Designing a nanobody against UPF0250 protein SAMN02949497_4546

Target, from Gammaproteobacteria: MSHASPLQFPCEFPIKAFGLDNGGFTQLVAEIARRHAPGLDDEAVTSRPSKGGKYLSVTLLIQAENQAQLDAIYRDLSACAEVVMAL

Starting nanobody binder, numbered sequentially rather than by an antibody scheme: QWQLVESGGGLVQAGGSLRLSCTASGFTISDYITAWYRQTAGNEREWVAFINPYGFINYAKSVKGRFTISRDNAKNTVYLQMNSLKPEDTAVYYCATGDSSDDEPNGFKYWGQGTPVTVSS

The predicted pose of the binder on its target:
């Protein structure tokens, strides 16, 4: 199993996470990302209800410094029970 | 003229393996996110895995460690290698691509016809 990225770091990289909003989903997603990107601004975190209204879509604009950083964010989002899907 | 065609589904015993293929025509598959979904009768499509243009990969918790997504750019094809299959993996498997709606996790624009997978106990 290999994982390769054609990205040129540093770069701005959008990550999108979906989950049910229990009043704290946006903050939970942002906190997960900040474990690996502590400089993530509040302005880089946006959220919108899904078109059907079932989910909250949270977008994180990560100022990514390397591959391992992005891999770690995706790994932690994947492990989070509240995150249904992360793109 | 964008098309996706899934193949590789079938009947397999629990513990077995299958490799699904999703072959694109009319566009270059590596320019877009490709995701696998699955659907059982009476339920919504469930996300399984994705690969994006930069090679980032993610899996649903229910399949992590058992399923592997990969891409062969020369064949314009994304694969889903499914190992250690369980009866609960029985579903119709779809690949999807194109722009995903910001508002819906299953809002991809283009979908294949689906390939059925049955895992018997």
């Amino acid at each position: 199993m290999s994982h390769a990225s054609p990205l040129q770091f540093p770069c701005e990289f959008p990550i999108k996470a979906f989950g049910l909003d229990n009043g704290g989903f946006t903050q939970l997603v942002a906190e997960i990302a900040r474990r690996h990107a502590p400089g993530l601004d509040d302005e880089a975190v946006t959220s919108r209800p899904s078109k059907g209204g079932k989910y909250l879509s949270v977008t994180l604009l990560i100022q990514a410094e390397n591959q391992a950083q992005l891999d770690a964010i995706y790994r932690d989002l994947s492990a989070c029970a509240e995150v249904v899907m992360a793109l | 003229q964008w098309q996706l065609v899934e193949s590789g589904g079938g009947l397999v015993q629990a513990g077995g393996s299958l490799r699904l293929s999703c072959t694109a025509s009319g566009f270059t598959i590596s320019d877009y996110i490709t995701a696998w979904y699955r659907q059982t009768a009476g339920n919504e499509r469930e996300w399984v895995a994705f690969i994006n243009p930069y090679g980032f990969i993610n899996y649903a918790k229910s399949v992590k460690g058992r399923f592997t997504i990969s891409r062969d750019n020369a064949k314009n094809t994304v694969y889903l290698q499914m190992n250690s299959l369980k009866p609960e993996d029985t579903a119709v498997y779809y690949c999807a691509t194109g722009d995903s709606s910001d508002d819906e996790p299953n809002g991809f624009k283009y979908w294949g016809q689906g390939t059925p997978v049955t895992v018997s106990s």

Every structure and binding outcome here is computed, and none is measured.

1. Is the binder with F50R and P105I predicted to bind the target more strongly or more weakly? Prediction: More weakly. In the starting binder, Phe50 in CDR2 lies against target Tyr74 and Leu87, and Pro105 in CDR3 against target Phe18 and Tyr55. The mutant cannot be placed reliably on the target, so its contacts offer no explanation. A charge beside a hydrophobic patch may be costly, but this design does not separate the two mutations. The starting binder remains the working design.

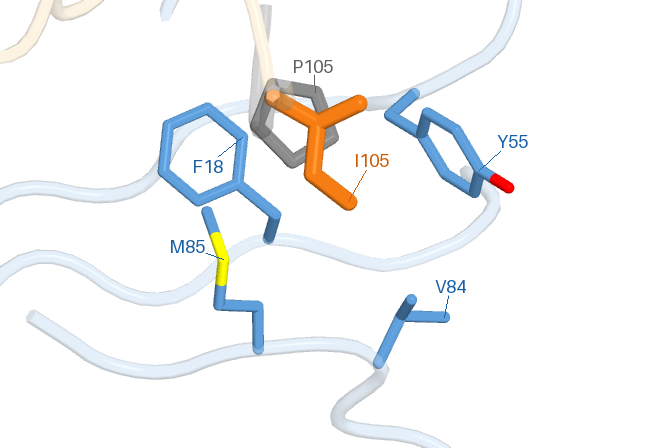
P105I beside target Phe18, Tyr55, Val84 and Met85, with the old side chain gray, the new one orange and target residues blue. Throughout, dashed lines are the polar contacts of just the one model drawn; the text goes by what most predictions agree on, which may be fewer bonds.

2. True or false: F56Y is expected to weaken binding. Prediction: False; binding barely shifts. Binder Phe56 in CDR2 nestles among target Leu7, Phe13, Gln67, Leu70 and Tyr74. Tyrosine adds a hydrogen bond to target Asp71 but gives up the packing against Leu7 and Gln67, so gain and loss may cancel. The working design keeps Phe56.

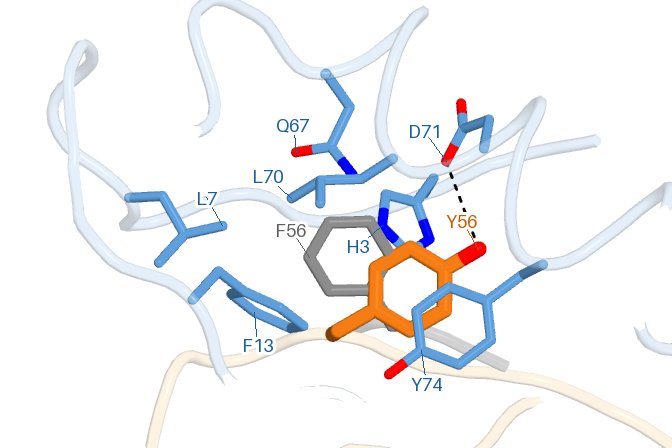
F56Y among target Leu7, Phe13, Gln67, Leu70, Asp71 and Tyr74.

3. Would predicted binding be better or worse after F56H? Prediction: Worse, apparently. No dependable model of the complex emerges, so the new contacts are unknown. Histidine is smaller and more polar than phenylalanine, and plausibly a poorer partner for target Leu7, Phe13 and Leu70. The mutation is dropped.

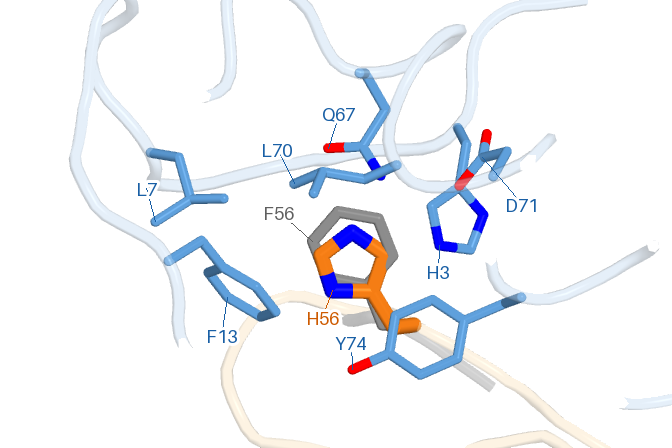
F56H with target Leu7, Phe13, Leu70 and Tyr74 nearby.

4. Is it true that F56M would leave modelled binding unaffected? Prediction: Yes, essentially unaffected. Of the five target residues around the old ring, methionine keeps only Leu70 and Tyr74. Elsewhere, binder Tyr37 and Phe108 reach target Met85, and binder Asn58 meets target Tyr74. A flexible hydrophobic side chain seems adequate here, perhaps helped by those added contacts. The working design is unchanged.

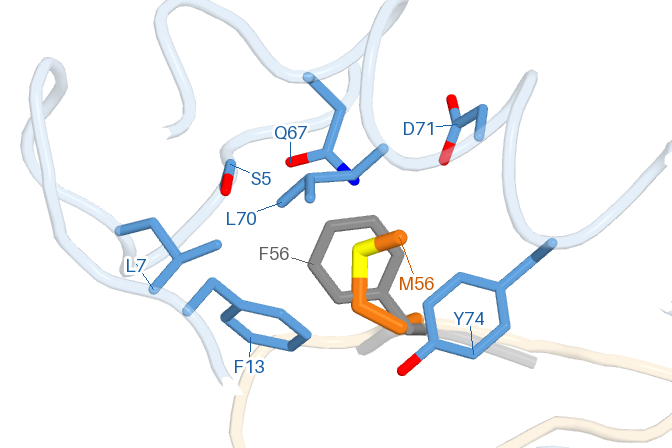
F56M near target Leu7, Phe13, Leu70 and Tyr74.

5. If we swap in Y59F, is the binder expected to hold the target any differently? Prediction: Not really; about the same as before. Binder Tyr59 in CDR2 only grazes target Ser78, and phenylalanine makes no lasting contact, which suggests that the hydroxyl contributes little. Binder Ile33 and Phe108 gain some packing, while binder Glu44 loses its salt bridge to target Lys54. The mutation is not kept.

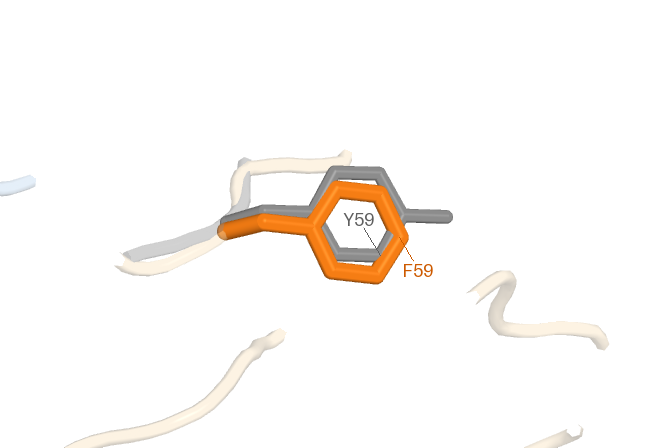
Y59F, with the old binder overlaid on the new pose and no target residue close enough to draw.

6. Are D103S and E104D together predicted to strengthen or weaken binding? Prediction: Neither; it stays about the same. In the binder's CDR3, Asp103 forms a salt bridge with target Arg48. Serine gives this up, but keeps the backbone hydrogen bond to target Lys51 and rests against Ser50 and Lys51. Shortening binder Glu104 to aspartate removes its hydrogen bonds to the target backbone at Lys51 and Gly52. New packing, including binder Asp102 against target Arg48, may offset these losses. Neither mutation is carried forward.

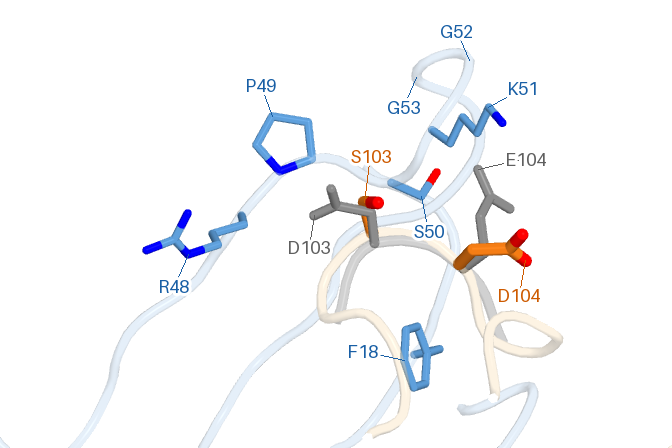
D103S and E104D alongside target Phe18 and the stretch from Arg48 to Gly53.

7. True or false: G98R with P105I lowers predicted affinity. Prediction: False, the binder becomes stronger. Both positions are in CDR3. Gly98 has no lasting target contact, whereas arginine is long enough to lie against target Leu87, which binder Ile33 now also meets. Ile105 keeps proline's partners, target Phe18 and Tyr55, whose rings suit a hydrophobic side chain. Fuller coverage of Leu87 may outweigh the losses, which include the framework contacts of binder Glu44 and Trp47, though neither mutation can be credited alone. Both enter the working design.

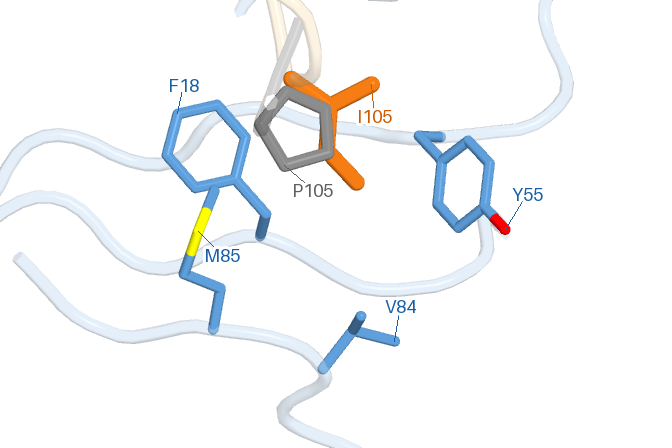
P105I facing target Phe18, Tyr55, Val84 and Met85.

8. Would the binder be expected to bind better or worse after D102S? Prediction: Better. In the working design, Asp102 in CDR3 only brushes target Lys16 and Phe18, and serine does likewise. The gains appear nearby: binder Asp103 and Ile105 form backbone hydrogen bonds to target Ser50, and Ile105 also meets target Lys51. A small neutral residue may let this acidic loop settle more closely along the target strand. Ser102 joins the working design.

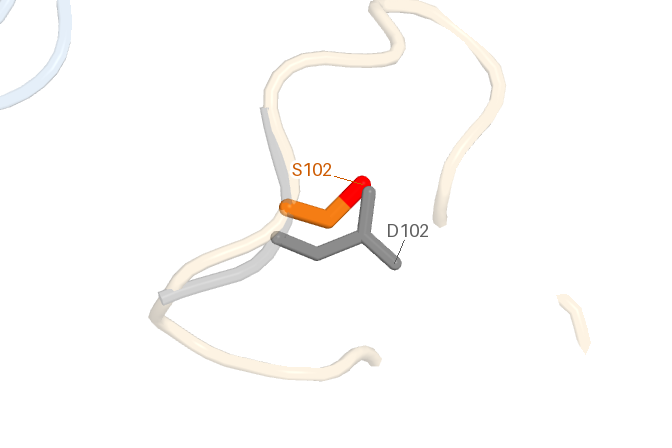
D102S, with no target residue near enough to be shown.

9. Is it true that D103Q would leave computed binding unaffected? Prediction: No, binding would drop sharply. Binder Asp103 now forms salt bridges with target Lys16 and Arg48, as well as hydrogen bonds to Ser50 and Ser57. Glutamine is left with only packing and a hydrogen bond at Arg48, and binder Phe50 and Phe108 lose contacts too. A negative charge between two basic side chains appears to anchor the loop. Design 6 tolerates losing that charge, but in a different CDR3 sequence, where Asp103 does not pair with Lys16. Asp103 stays.

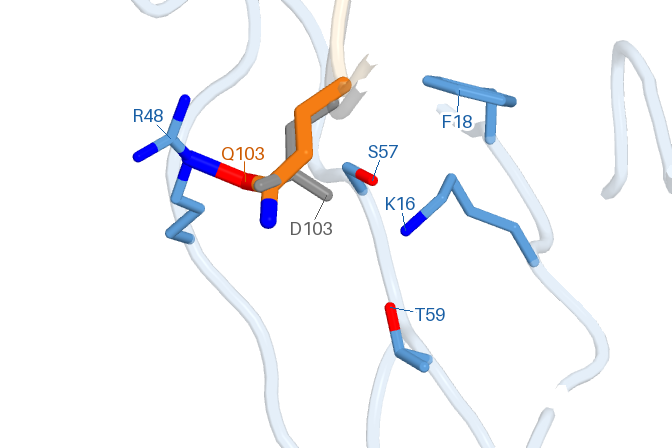
D103Q among target Lys16, Phe18, Arg48, Ser57 and Thr59.

10. If we swap in G55M and S100Q, does the modelled binder hold on any differently? Prediction: Yes, its hold weakens. Binder Gly55 in CDR2 skims target Ala4 and Ser5, while methionine packs against target Pro6. Position 100 in CDR3 stays at the fringe, near target Lys16. These contacts do not explain the decline, although glycine may permit a turn shape that methionine strains. Both mutations are set aside.

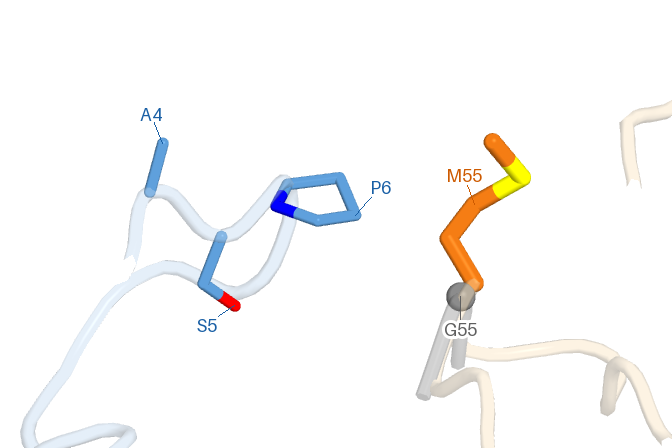
G55M next to target Ala4, Ser5 and Pro6.

11. Is F56Y, made in the current working design, predicted to strengthen or weaken binding? Prediction: It strengthens it. The tyrosine hydroxyl again finds target Asp71, and this time the ring keeps all of phenylalanine's packing against target Leu7, Phe13, Gln67, Leu70 and Tyr74. Adding the hydrogen bond without sacrificing that fit probably explains the contrast with design 2, even though binder Asp103 loses its salt bridge to target Arg48. A mutation's effect can depend on changes in another loop. Tyr56 is carried forward.

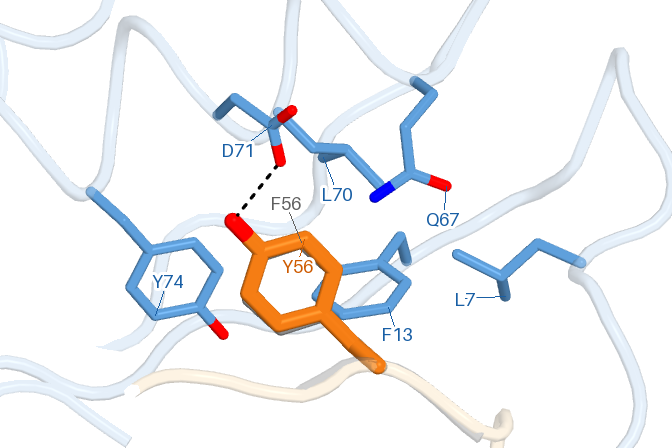
F56Y surrounded by target Leu7, Phe13, Gln67, Leu70, Asp71 and Tyr74.

12. True or false: F50R makes for a weaker predicted binder. Prediction: True, it becomes much weaker. Binder Phe50 spans target Tyr74 and Leu87. Arginine leaves Tyr74, lies along target Met85, Ala86 and Leu87, and hydrogen-bonds to the Ala86 backbone. Binder Tyr56 also loses target Leu7 and Phe13, and binder Tyr54 loses target Pro14. Several new hydrogen bonds apparently cannot repay this disruption of CDR2's aromatic packing. The working design retains Phe50.

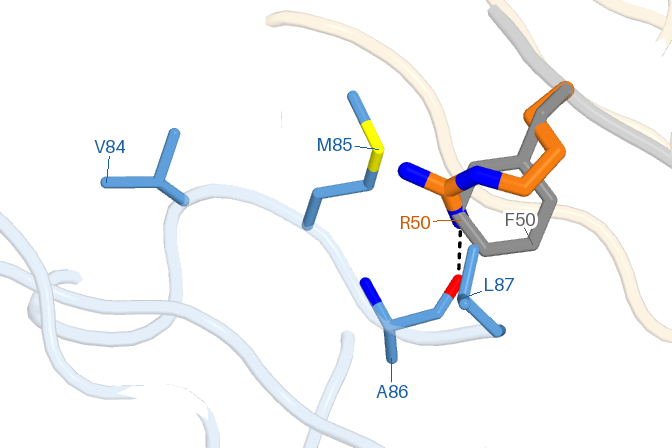
F50R by target Val84, Met85, Ala86 and Leu87, with the old binder overlaid on the new pose.

13. Would computed binding be better or worse after Y56I? Prediction: Far worse. Isoleucine still touches target Phe13 and Tyr74, but loses Leu7, Gln67, Leu70 and the hydrogen bond to Asp71. Binder Asn58 and Asp103 regain polar contacts, to little avail. Since methionine is tolerated in design 4, the likely problem is isoleucine's short, branched shape and lack of a hydroxyl, more than the absence of a ring itself. Tyr56 stays.

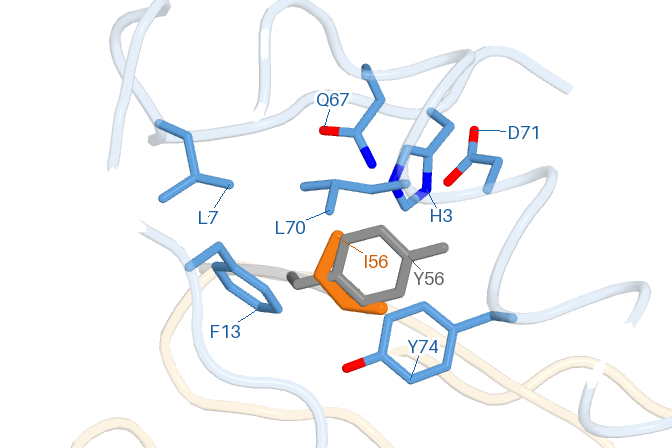
Y56I amid target Leu7, Phe13, Gln67, Leu70, Asp71 and Tyr74.

14. Is it true that N106D would leave predicted binding unaffected? Prediction: Yes, essentially so. Binder Asn106 in CDR3 has only a glancing contact with target Lys51, and aspartate has no persistent partner. Placing an acid in the neighborhood of a lysine does not guarantee a salt bridge. The working design keeps Asn106.

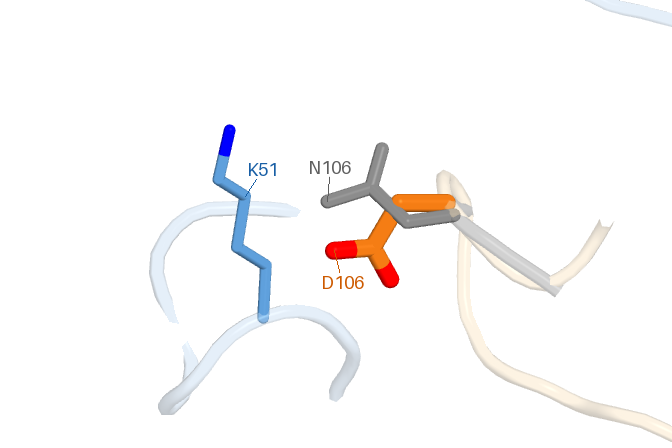
N106D near target Lys51.

15. If we swap in P53R and Y54I, is the binder's hold expected to change? Prediction: Yes, it loses much of its hold. Position 53 in CDR2 makes no stable target contact as either residue. Binder Tyr54 covers target Leu7, Phe13 and Pro14, whereas isoleucine misses Pro14. Farther away, binder Ile33 loses target Leu87, and binder Glu104 and Ile105 lose target Lys51. Removing the broad ring, the loop-stiffening proline, or both may unsettle the interface. Neither mutation is kept.

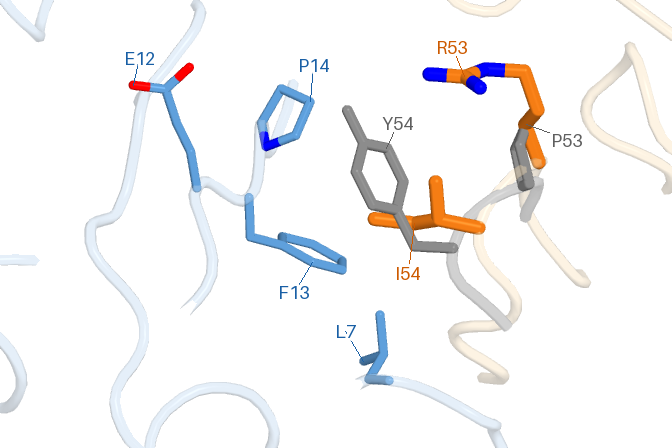
P53R and Y54I with target Leu7, Glu12, Phe13 and Pro14.

16. Is the variant with F50R and S101E predicted to bind more strongly or more weakly? Prediction: Much more weakly. Binder Arg50 again trades target Tyr74 for the Ala86 backbone, while binder Tyr54, Tyr56 and Phe108 lose packing. Position 101 in CDR3 merely grazes target Lys16, as serine or glutamate. Design 12 suggests that F50R is enough to account for the decline. Both mutations are dropped.

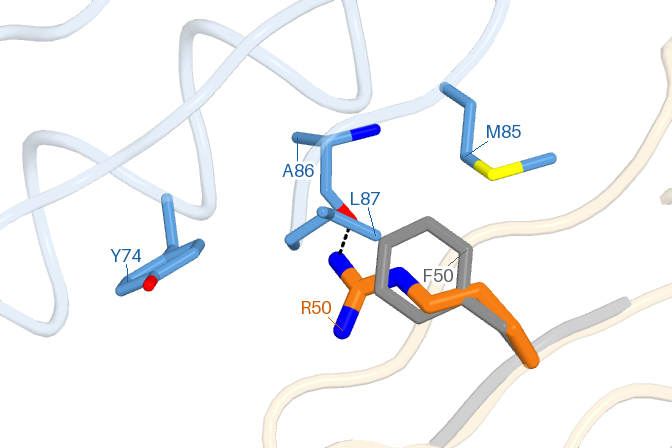
F50R near target Tyr74, Met85, Ala86 and Leu87, with the old binder overlaid on the new pose.

The best overall is design 11, which carries F56Y, G98R, D102S and P105I. Its interface is modelled with confidence, and it is predicted to bind far better than the starting nanobody.

Final sequence: QWQLVESGGGLVQAGGSLRLSCTASGFTISDYITAWYRQTAGNEREWVAFINPYGYINYAKSVKGRFTISRDNAKNTVYLQMNSLKPEDTAVYYCATRDSSSDEINGFKYWGQGTPVTVSS

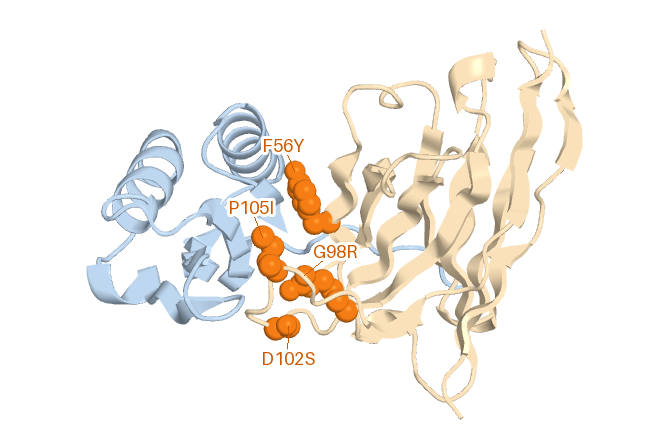
The whole final complex, with the target pale blue, the binder pale orange and the side chains that differ from the start as orange spheres.

Against this target, the predictions favor three aromatic residues in the binder's CDR2. Phe50 spans target Tyr74 and Leu87, Tyr54 covers target Leu7, Phe13 and Pro14, and Tyr56 fills the largely hydrophobic site around target Leu70 while hydrogen-bonding to Asp71. That hydroxyl appears to pay off only when the ring keeps its packing.

In CDR3, they favor a short acid at 103, facing target Lys16, Arg48 and Ser57, with a small neutral serine beside it at 102. They also favor Arg98 and Ile105 as a pair: the long arginine joins binder Ile33, Phe50 and Phe108 around target Leu87, and the hydrophobic isoleucine lies against target Phe18, Tyr55 and Val84.

The predictions argue against arginine at binder position 50, histidine or isoleucine at 56, glutamine at 103, and the pairs P53R with Y54I and G55M with S100Q. Conservative changes at 59 and 106 make little difference. Above all, they favor keeping the aromatic packing intact and adding polar contacts only where they leave it undisturbed.